A tryptophan on a helix of inorganic diphosphatase is the landmark of this binding site, flanked by phenylalanines, a histidine-bearing loop and a cluster of aspartates. The binder is a nanobody, and both chains are numbered sequentially rather than by an antibody scheme.

Target: MLRTWIGQSVKVVIDRPLGSQHTQHGFTYPVNYGYVPGVPAPDGEDLDAYVLGIDYPLHEFVGVCIAVIHRLDDKDDKLVLAKEGQNFTDEEILTLTAFQEQWFTPVLLRNSSTISAKSVKE

Starting nanobody: DVQLVESGGGSVQAGGSLRLSCAASGKTSSIKAMGWFRQAPGKEREGVAAGNRYVPLTYYADSVKGRFTVSLDNAENTVYLQMNSLKPEDTALYYCAAVLKNSGASSFDDLEFYWGQGTQVTVSS

This is the structural model for those sequences.
Amino acid sequence: MLRTWIGQSVKVVIDRPLGSQHTQHGFTYPVNYGYVPGVPAPDGEDLDAYVLGIDYPLHEFVGVCIAVIHRLDDKDDKLVLAKEGQNFTDEEILTLTAFQEQWFTPVLLRNSSTISAKSVKE
Amino acid sequence: DVQLVESGGGSVQAGGSLRLSCAASGKTSSIKAMGWFRQAPGKEREGVAAGNRYVPLTYYADSVKGRFTVSLDNAENTVYLQMNSLKPEDTALYYCAAVLKNSGASSFDDLEFYWGQGTQVTVSS
Repeated sequence: MLRTWIGQSVKVVIDRPLGSQHTQHGFTYPVNYGYVPGVPAPDGEDLDAYVLGIDYPLHEFVGVCIAVIHRLDDKDDKLVLAKEGQNFTDEEILTLTAFQEQWFTPVLLRNSSTISAKSVKE
Repeated sequence: DVQLVESGGGSVQAGGSLRLSCAASGKTSSIKAMGWFRQAPGKEREGVAAGNRYVPLTYYADSVKGRFTVSLDNAENTVYLQMNSLKPEDTALYYCAAVLKNSGASSFDDLEFYWGQGTQVTVSS
């Protein structure tokens, strides 16, 4: 289940570093973006991930999955990662990913059953 | 297929305002999102603003935040761009763009955009 990623430590490879430019459509990636190697998404491709809260370009990242972006008419979900102990509101997550998600139908999944136990750690 | 027709472009002095409109026709029930790109001479096309039909999500490029407002009229299959406090650097050909639901795309790079012909905006100092 996609919600089971929430709270786990995840390693990702960054193939769209913060500040890199999309040459065809003319925007700059405002966050690091990459994928979980060898873990297929529901569509059979590697599971993609956003990395929030890092203001410099990365090549890889190990962080905590704080949310899942589920796309309503699509089998393609994205993880949202941050440094352990770093918190983002639903609105902040959606705003930071809107550069890409504006063209899709995202719904943000959080793990409400474990919020108090995990969100107060550090 | 979807066809997009822009209107509302023109010439204006710096500090002025313009309102762009883009009406969609054809298979409009399949439209998921609509928005605006622009291209100045000698520069690459860039995203300006977009809105989504199904979720309350809007996007603005940093260069236009606080000055431009995108809105969708789903009943009329029309996207608008209200441009206020215009600057000479806003001079460009503005394109309407749309994407359809169930595209199979996983990232921005995979999206199939439908494009209008463009409408010219010229801001003189």

Every structure and binding outcome here is computed, not measured. Each design is built on and compared with the best so far, the template, which changes only when a design beats it.

## Proline in CDR2

Binder V55 rests against target T105 and P106. Is V55->P better, worse or a tie? Far worse, the prediction says, with no reliable bound structure. Proline restricts the backbone and may distort this loop.

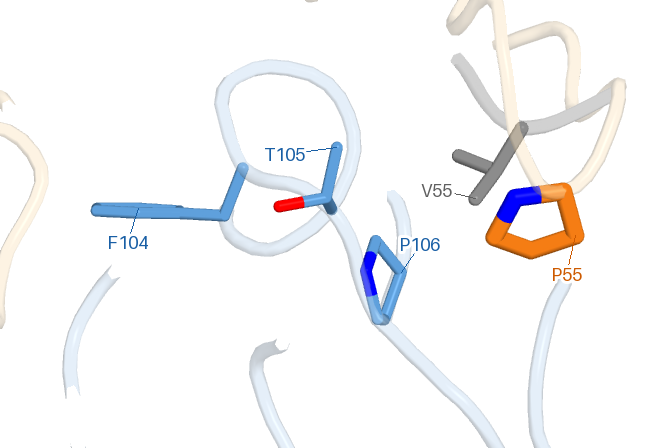
V55->P near target T105 and P106, with the old side chain gray, the new one orange and target residues blue. Each close-up shows one of several predicted models, with close polar atoms joined by dashes; only those that persist from model to model count as bonds in the text.

## A glycine and a serine

Binder G51 grazes target Q102, while the backbone of binder S106 hydrogen-bonds to target R71 and K78. Does G51->M + S106->A make the nanobody stick better? No, predicted binding is worse, and the docking is uncertain. Methionine may crowd CDR2, or the serine hydroxyl may be missed near charged residues.

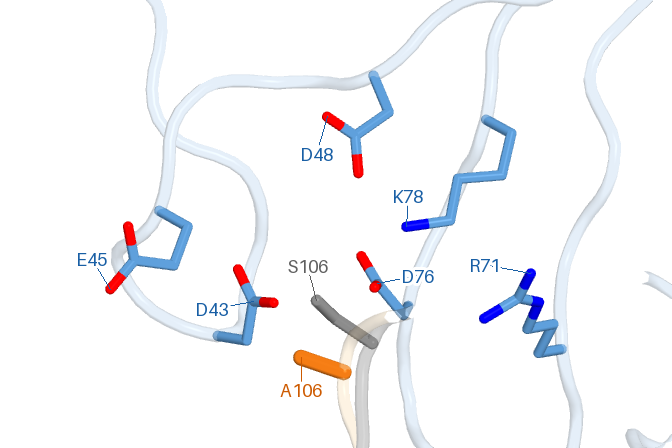
S106->A near target D48, R71, D76 and K78.

## Two hydrophobic positions in CDR3

Binder V99 touches target W103, and binder F108 lies against target H25, F27, Q100 and W103. Does V99->K + F108->L tighten or loosen binding? It loosens it sharply in the model, leaving no trustworthy complex. Burying lysine beside tryptophan could be costly, though the leucine may share the blame.

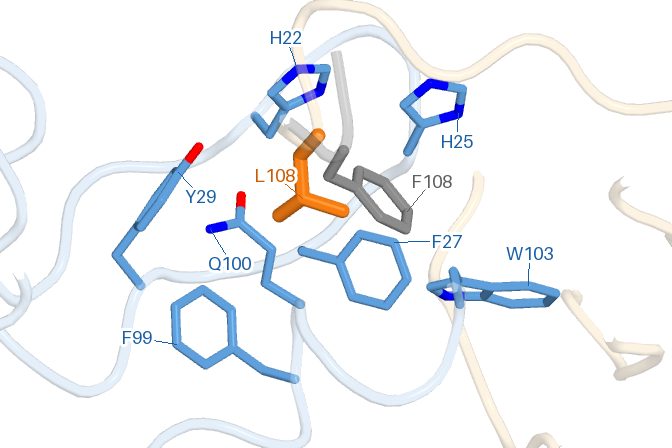
F108->L near target H25, F27, Q100 and W103.

## Isoleucine at 52

Binder N52 hydrogen-bonds to the backbone of target Q102 and F104. Where does N52->I rank? Far below the template in predicted binding, without a dependable pose. Isoleucine's side chain cannot hydrogen-bond, so it probably leaves those backbone groups unsatisfied.

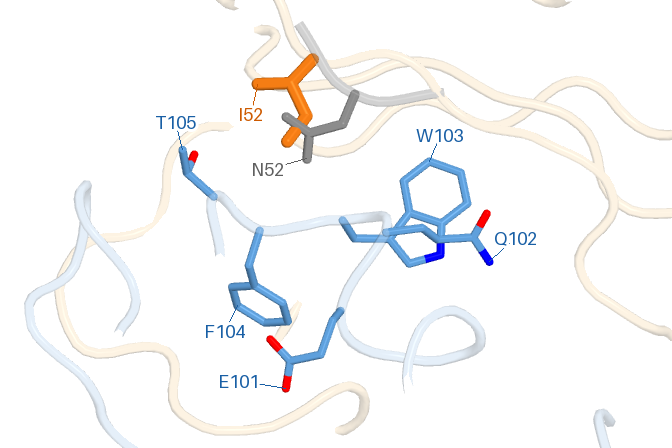
N52->I near target Q102, W103 and F104.

## Along the helix

Binder A50 meets target Q102 and W103, and binder Y59 covers target A98, F99 and Q102. Does A50->L + Y59->F improve the fit? No, computed binding is much worse, and the placement is unclear. Leucine may be too bulky here, but the loss of tyrosine's hydroxyl could also matter.

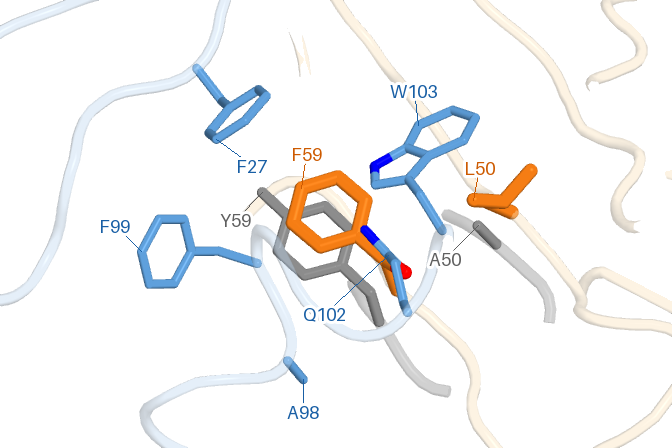
A50->L + Y59->F near target A98, F99, Q102 and W103.

## Isoleucine at 108

Binder F108 sits among target H25, F27, Q100 and W103, with a backbone hydrogen bond to Q100. Does F108->I strengthen or weaken the grip? It strengthens it, by the look of the prediction, and this becomes the template. Isoleucine gives up H25 but keeps the rest. Its compact, branched shape may suit the space between F27 and W103.

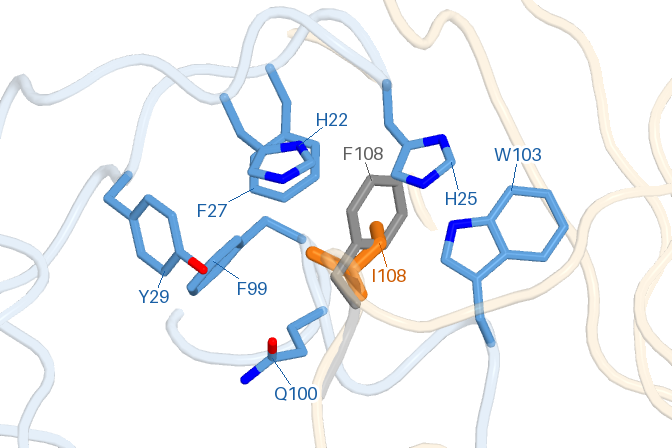
F108->I near target H25, F27, Q100 and W103.

## Polar substitutions in CDR2

Binder N52 bonds to the target backbone at Q102 and F104, and binder Y54 leans on target T105. Is N52->D + Y54->S a gain, a loss or a draw? A large predicted loss, with no convincing bound arrangement. Aspartate cannot donate hydrogen bonds as asparagine does, and serine has less reach than tyrosine, so either could be responsible.

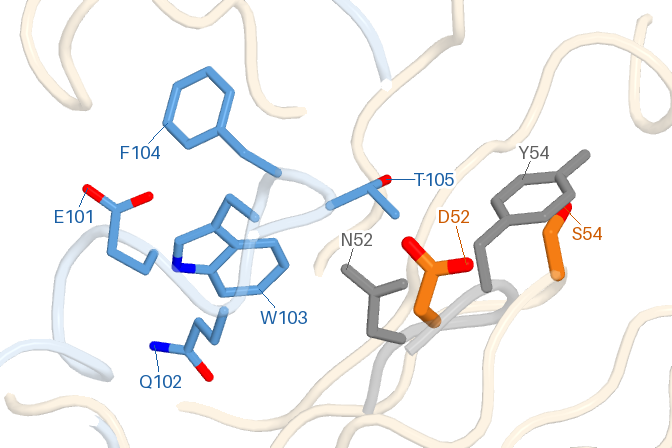
N52->D + Y54->S near target Q102, F104 and T105.

## A longer acid

Binder D109 forms a salt bridge with target R16 and hydrogen-bonds to target H22 and Y29. Does D109->E help? No, modelled binding stays roughly where it was, and the template keeps aspartate. Glutamate retains the salt bridge and touches H22, but those hydrogen bonds go, as does one from binder N102 to target D73. Keeping the charge may be what counts.

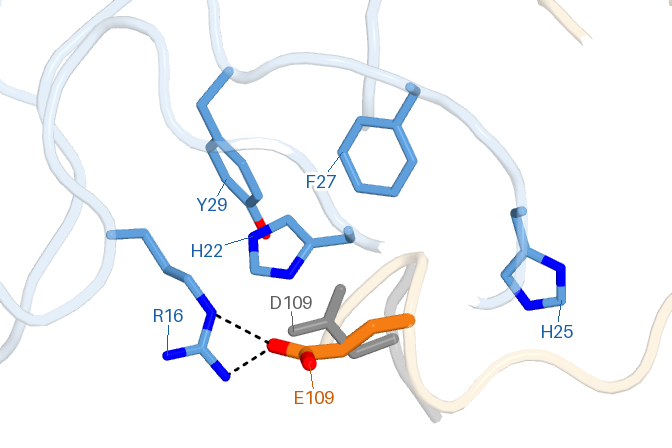
D109->E near target R16, H22 and Y29.

## Threonine at 113

Binder F113 contacts target H25 and W103. With F113->T, is binding tighter or looser? Much looser in the prediction, which cannot settle on a pose. Threonine is probably too small to span the two target rings.

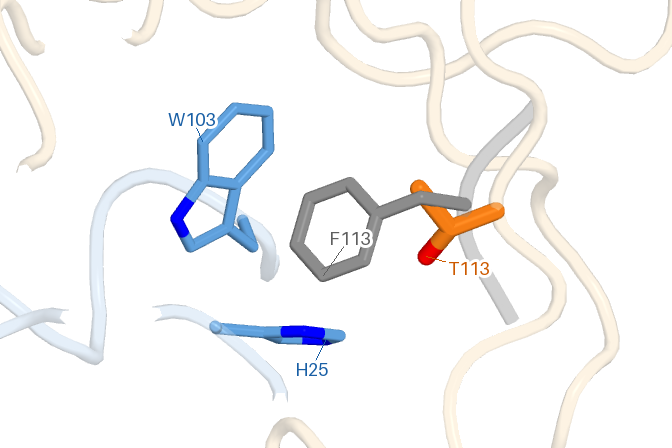
F113->T near target H25 and W103.

## A pair of leucines

Binder A33 and F113 both touch target W103, and F113 also reaches target H25. How does A33->L + F113->L compare? It is predicted to be far worse, with no credible complex. Extra bulk at 33 may crowd the tryptophan, while leucine at 113 lacks a flat aromatic face. Their effects cannot be separated.

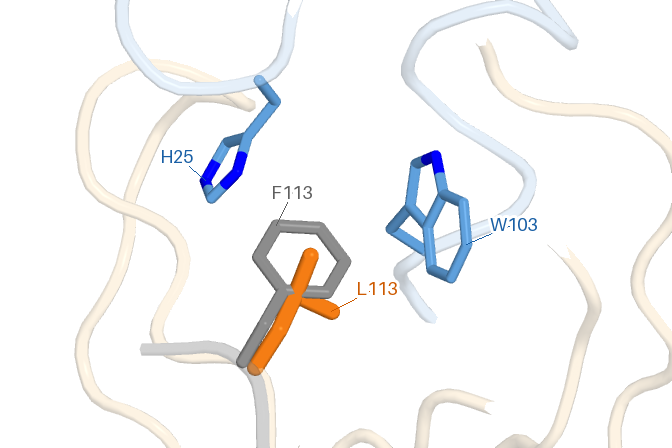
F113->L near target H25 and W103.

## Glycine in CDR3

The backbone of binder N102 hydrogen-bonds to target D73. Does N102->G improve the hold? No, the computed result is about level, so asparagine stays. Glycine only brushes D73, suggesting that this bond contributes little.

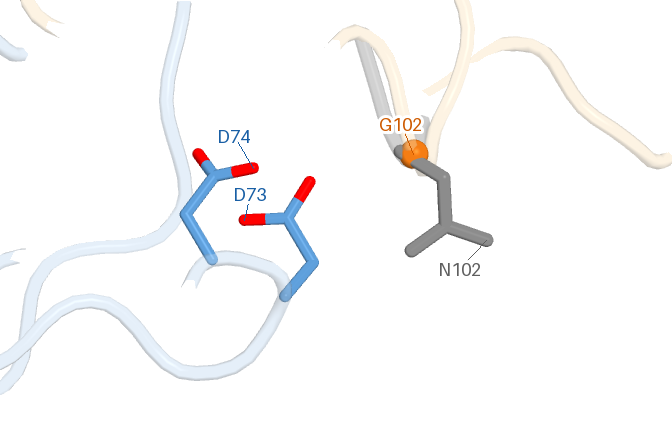
N102->G near target D73 and D74.

## Positions 32 and 107

Binder K32 forms a salt bridge with target D73 and lies against target F104 and T105. Binder S107 skims target R71, Q100 and F104. Does K32->R + S107->I tighten or loosen binding? It tightens it in the model, and both substitutions join the template.

Arginine keeps lysine's contacts and adds a salt bridge to target D74 and a hydrogen bond to the target's W103 backbone, plausibly because its broad charged tip can serve several partners. Isoleucine meets target Y33, and binder S103 and G104 gain hydrogen bonds to D74. Neither substitution can claim sole credit.

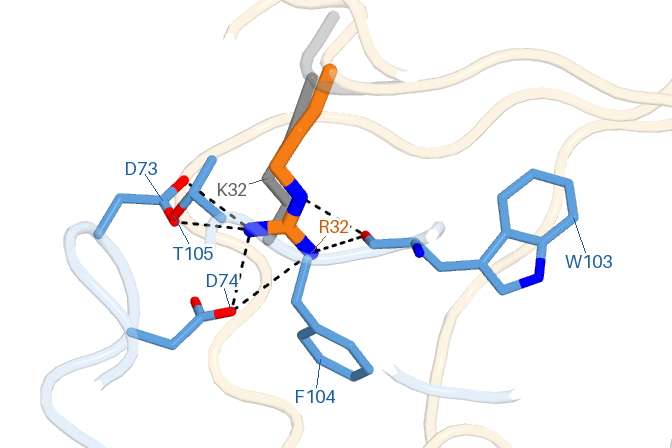
K32->R near target D73, D74, W103, F104 and T105.

## A ring and an acid

Binder Y59 covers target A98, F99 and Q102, while binder D109 now has just its salt bridge to target R16. Is Y59->W + D109->E better, worse or level? Better, as predicted binding goes, and both carry forward.

Tryptophan's larger ring also reaches target F27. Glutamate keeps R16, nestles against target H22, T23 and Y29, and hydrogen-bonds to Y29. The backbone of binder G51 gains a bond to target Q102. The earlier tie for D109->E hints that tryptophan matters, but that was on a different template.

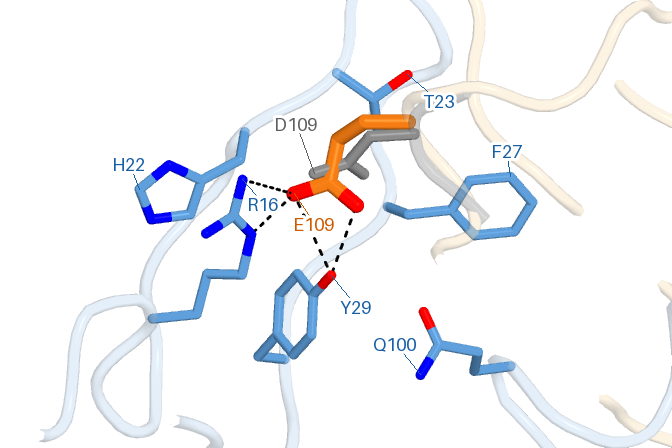
D109->E near target R16, H22, T23 and Y29.

## Isoleucine at 113

Binder F113 still spans target H25 and W103. Does F113->I bind more firmly? No, it is predicted to bind worse. Isoleucine keeps H25 but loses W103, and binder R32, V55 and W115 lose packing against target D73, P106 and H25, respectively. Being hydrophobic seems insufficient without the ring's reach.

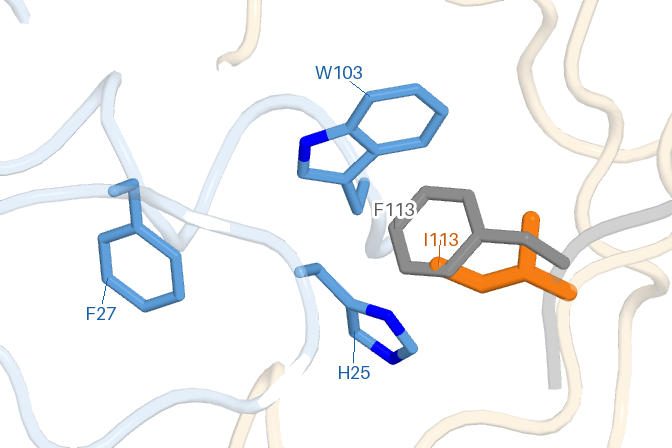
F113->I near target H25 and W103.

## Tyrosine in CDR1

Binder R32 pairs with target D73 and D74, bonds to the target's W103 backbone, and touches target F104 and T105. Does R32->Y firm up the interface or slacken it? It slackens it greatly, according to the model. Tyrosine only lies against D73 and T105, and binder N102 and S103 lose their bonds to the aspartates. Binder I107 gains contact with target Q100, which apparently cannot make up for the missing positive charge.

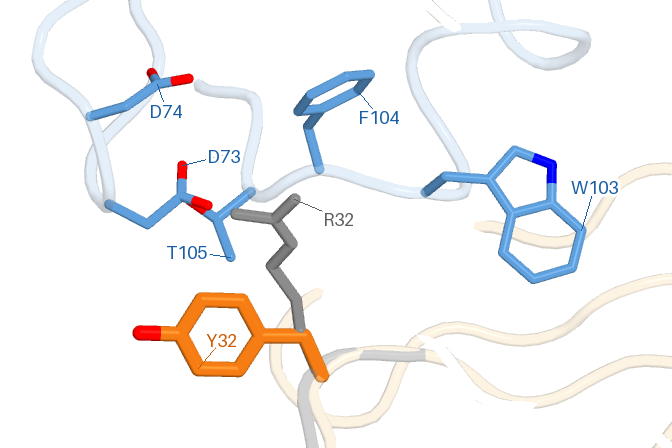
R32->Y near target D73, D74, F104 and T105.

## Positions 109 and 113

Binder E109 pairs with target R16 and contacts target H22, T23 and Y29, while binder F113 rests on target H25 and W103. Does E109->Y + F113->Q win, lose or tie? It loses heavily in the prediction, and no bound geometry is reliable. Removing the charge at 109 or the ring at 113 could each explain this.

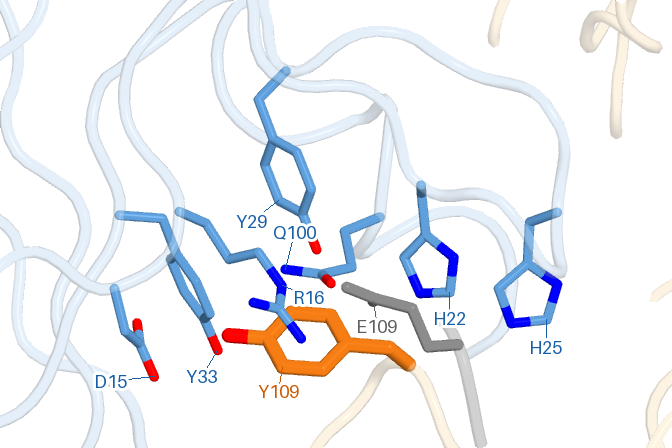
E109->Y near target R16, H22 and Y29.

## Swapping isomers

Binder L57 touches target L94, E101 and Q102, and binder I108 touches target F27, Q100 and W103. Does L57->I + I108->L improve matters? No, computed binding is worse. I57 keeps Q102 and reaches target P106 but loses L94 and E101, while L108 keeps its predecessor's contacts and adds target F99. The lost helix contacts may be the cost, though branching at 108 could matter too.

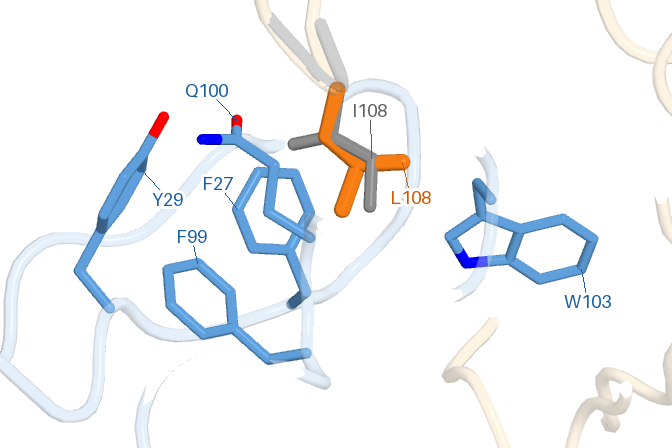
I108->L near target F27, F99, Q100 and W103.

## What the target wants

The best design carries K32->R + Y59->W + S107->I + F108->I + D109->E. Its predicted binding is far better than the start's, and its interface is modelled with confidence.

Final nanobody: DVQLVESGGGSVQAGGSLRLSCAASGKTSSIRAMGWFRQAPGKEREGVAAGNRYVPLTWYADSVKGRFTVSLDNAENTVYLQMNSLKPEDTALYYCAAVLKNSGASIIEDLEFYWGQGTQVTVSS

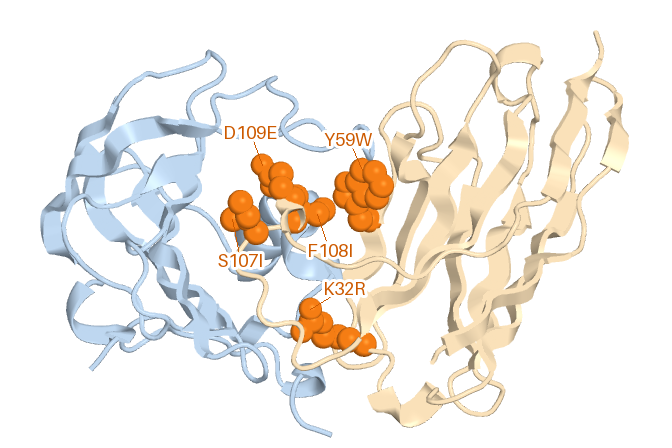
The final complex, with the target pale blue, the binder pale orange and side chains that differ from the start as orange spheres.

The predictions favor a close hydrophobic fit around target W103, with isoleucine at binder 108 and phenylalanine at 113. Small or medium nonpolar residues at binder 33, 50 and 99 complete the enclosure, although these were changed only in pairs. The best design also places binder L57 and W59 along the target helix and I107 against target Y33.

Around that core, they favor matched polar groups: arginine at binder 32 for target D73 and D74, an acid at binder 109 for target R16, and asparagine at binder 52 for the target backbone.

The clearest things to avoid are proline at binder 55, isoleucine at 52, tyrosine at 32 and smaller, nonaromatic residues at 113. With less certainty, the predictions also argue against extra bulk or buried charge beside target W103.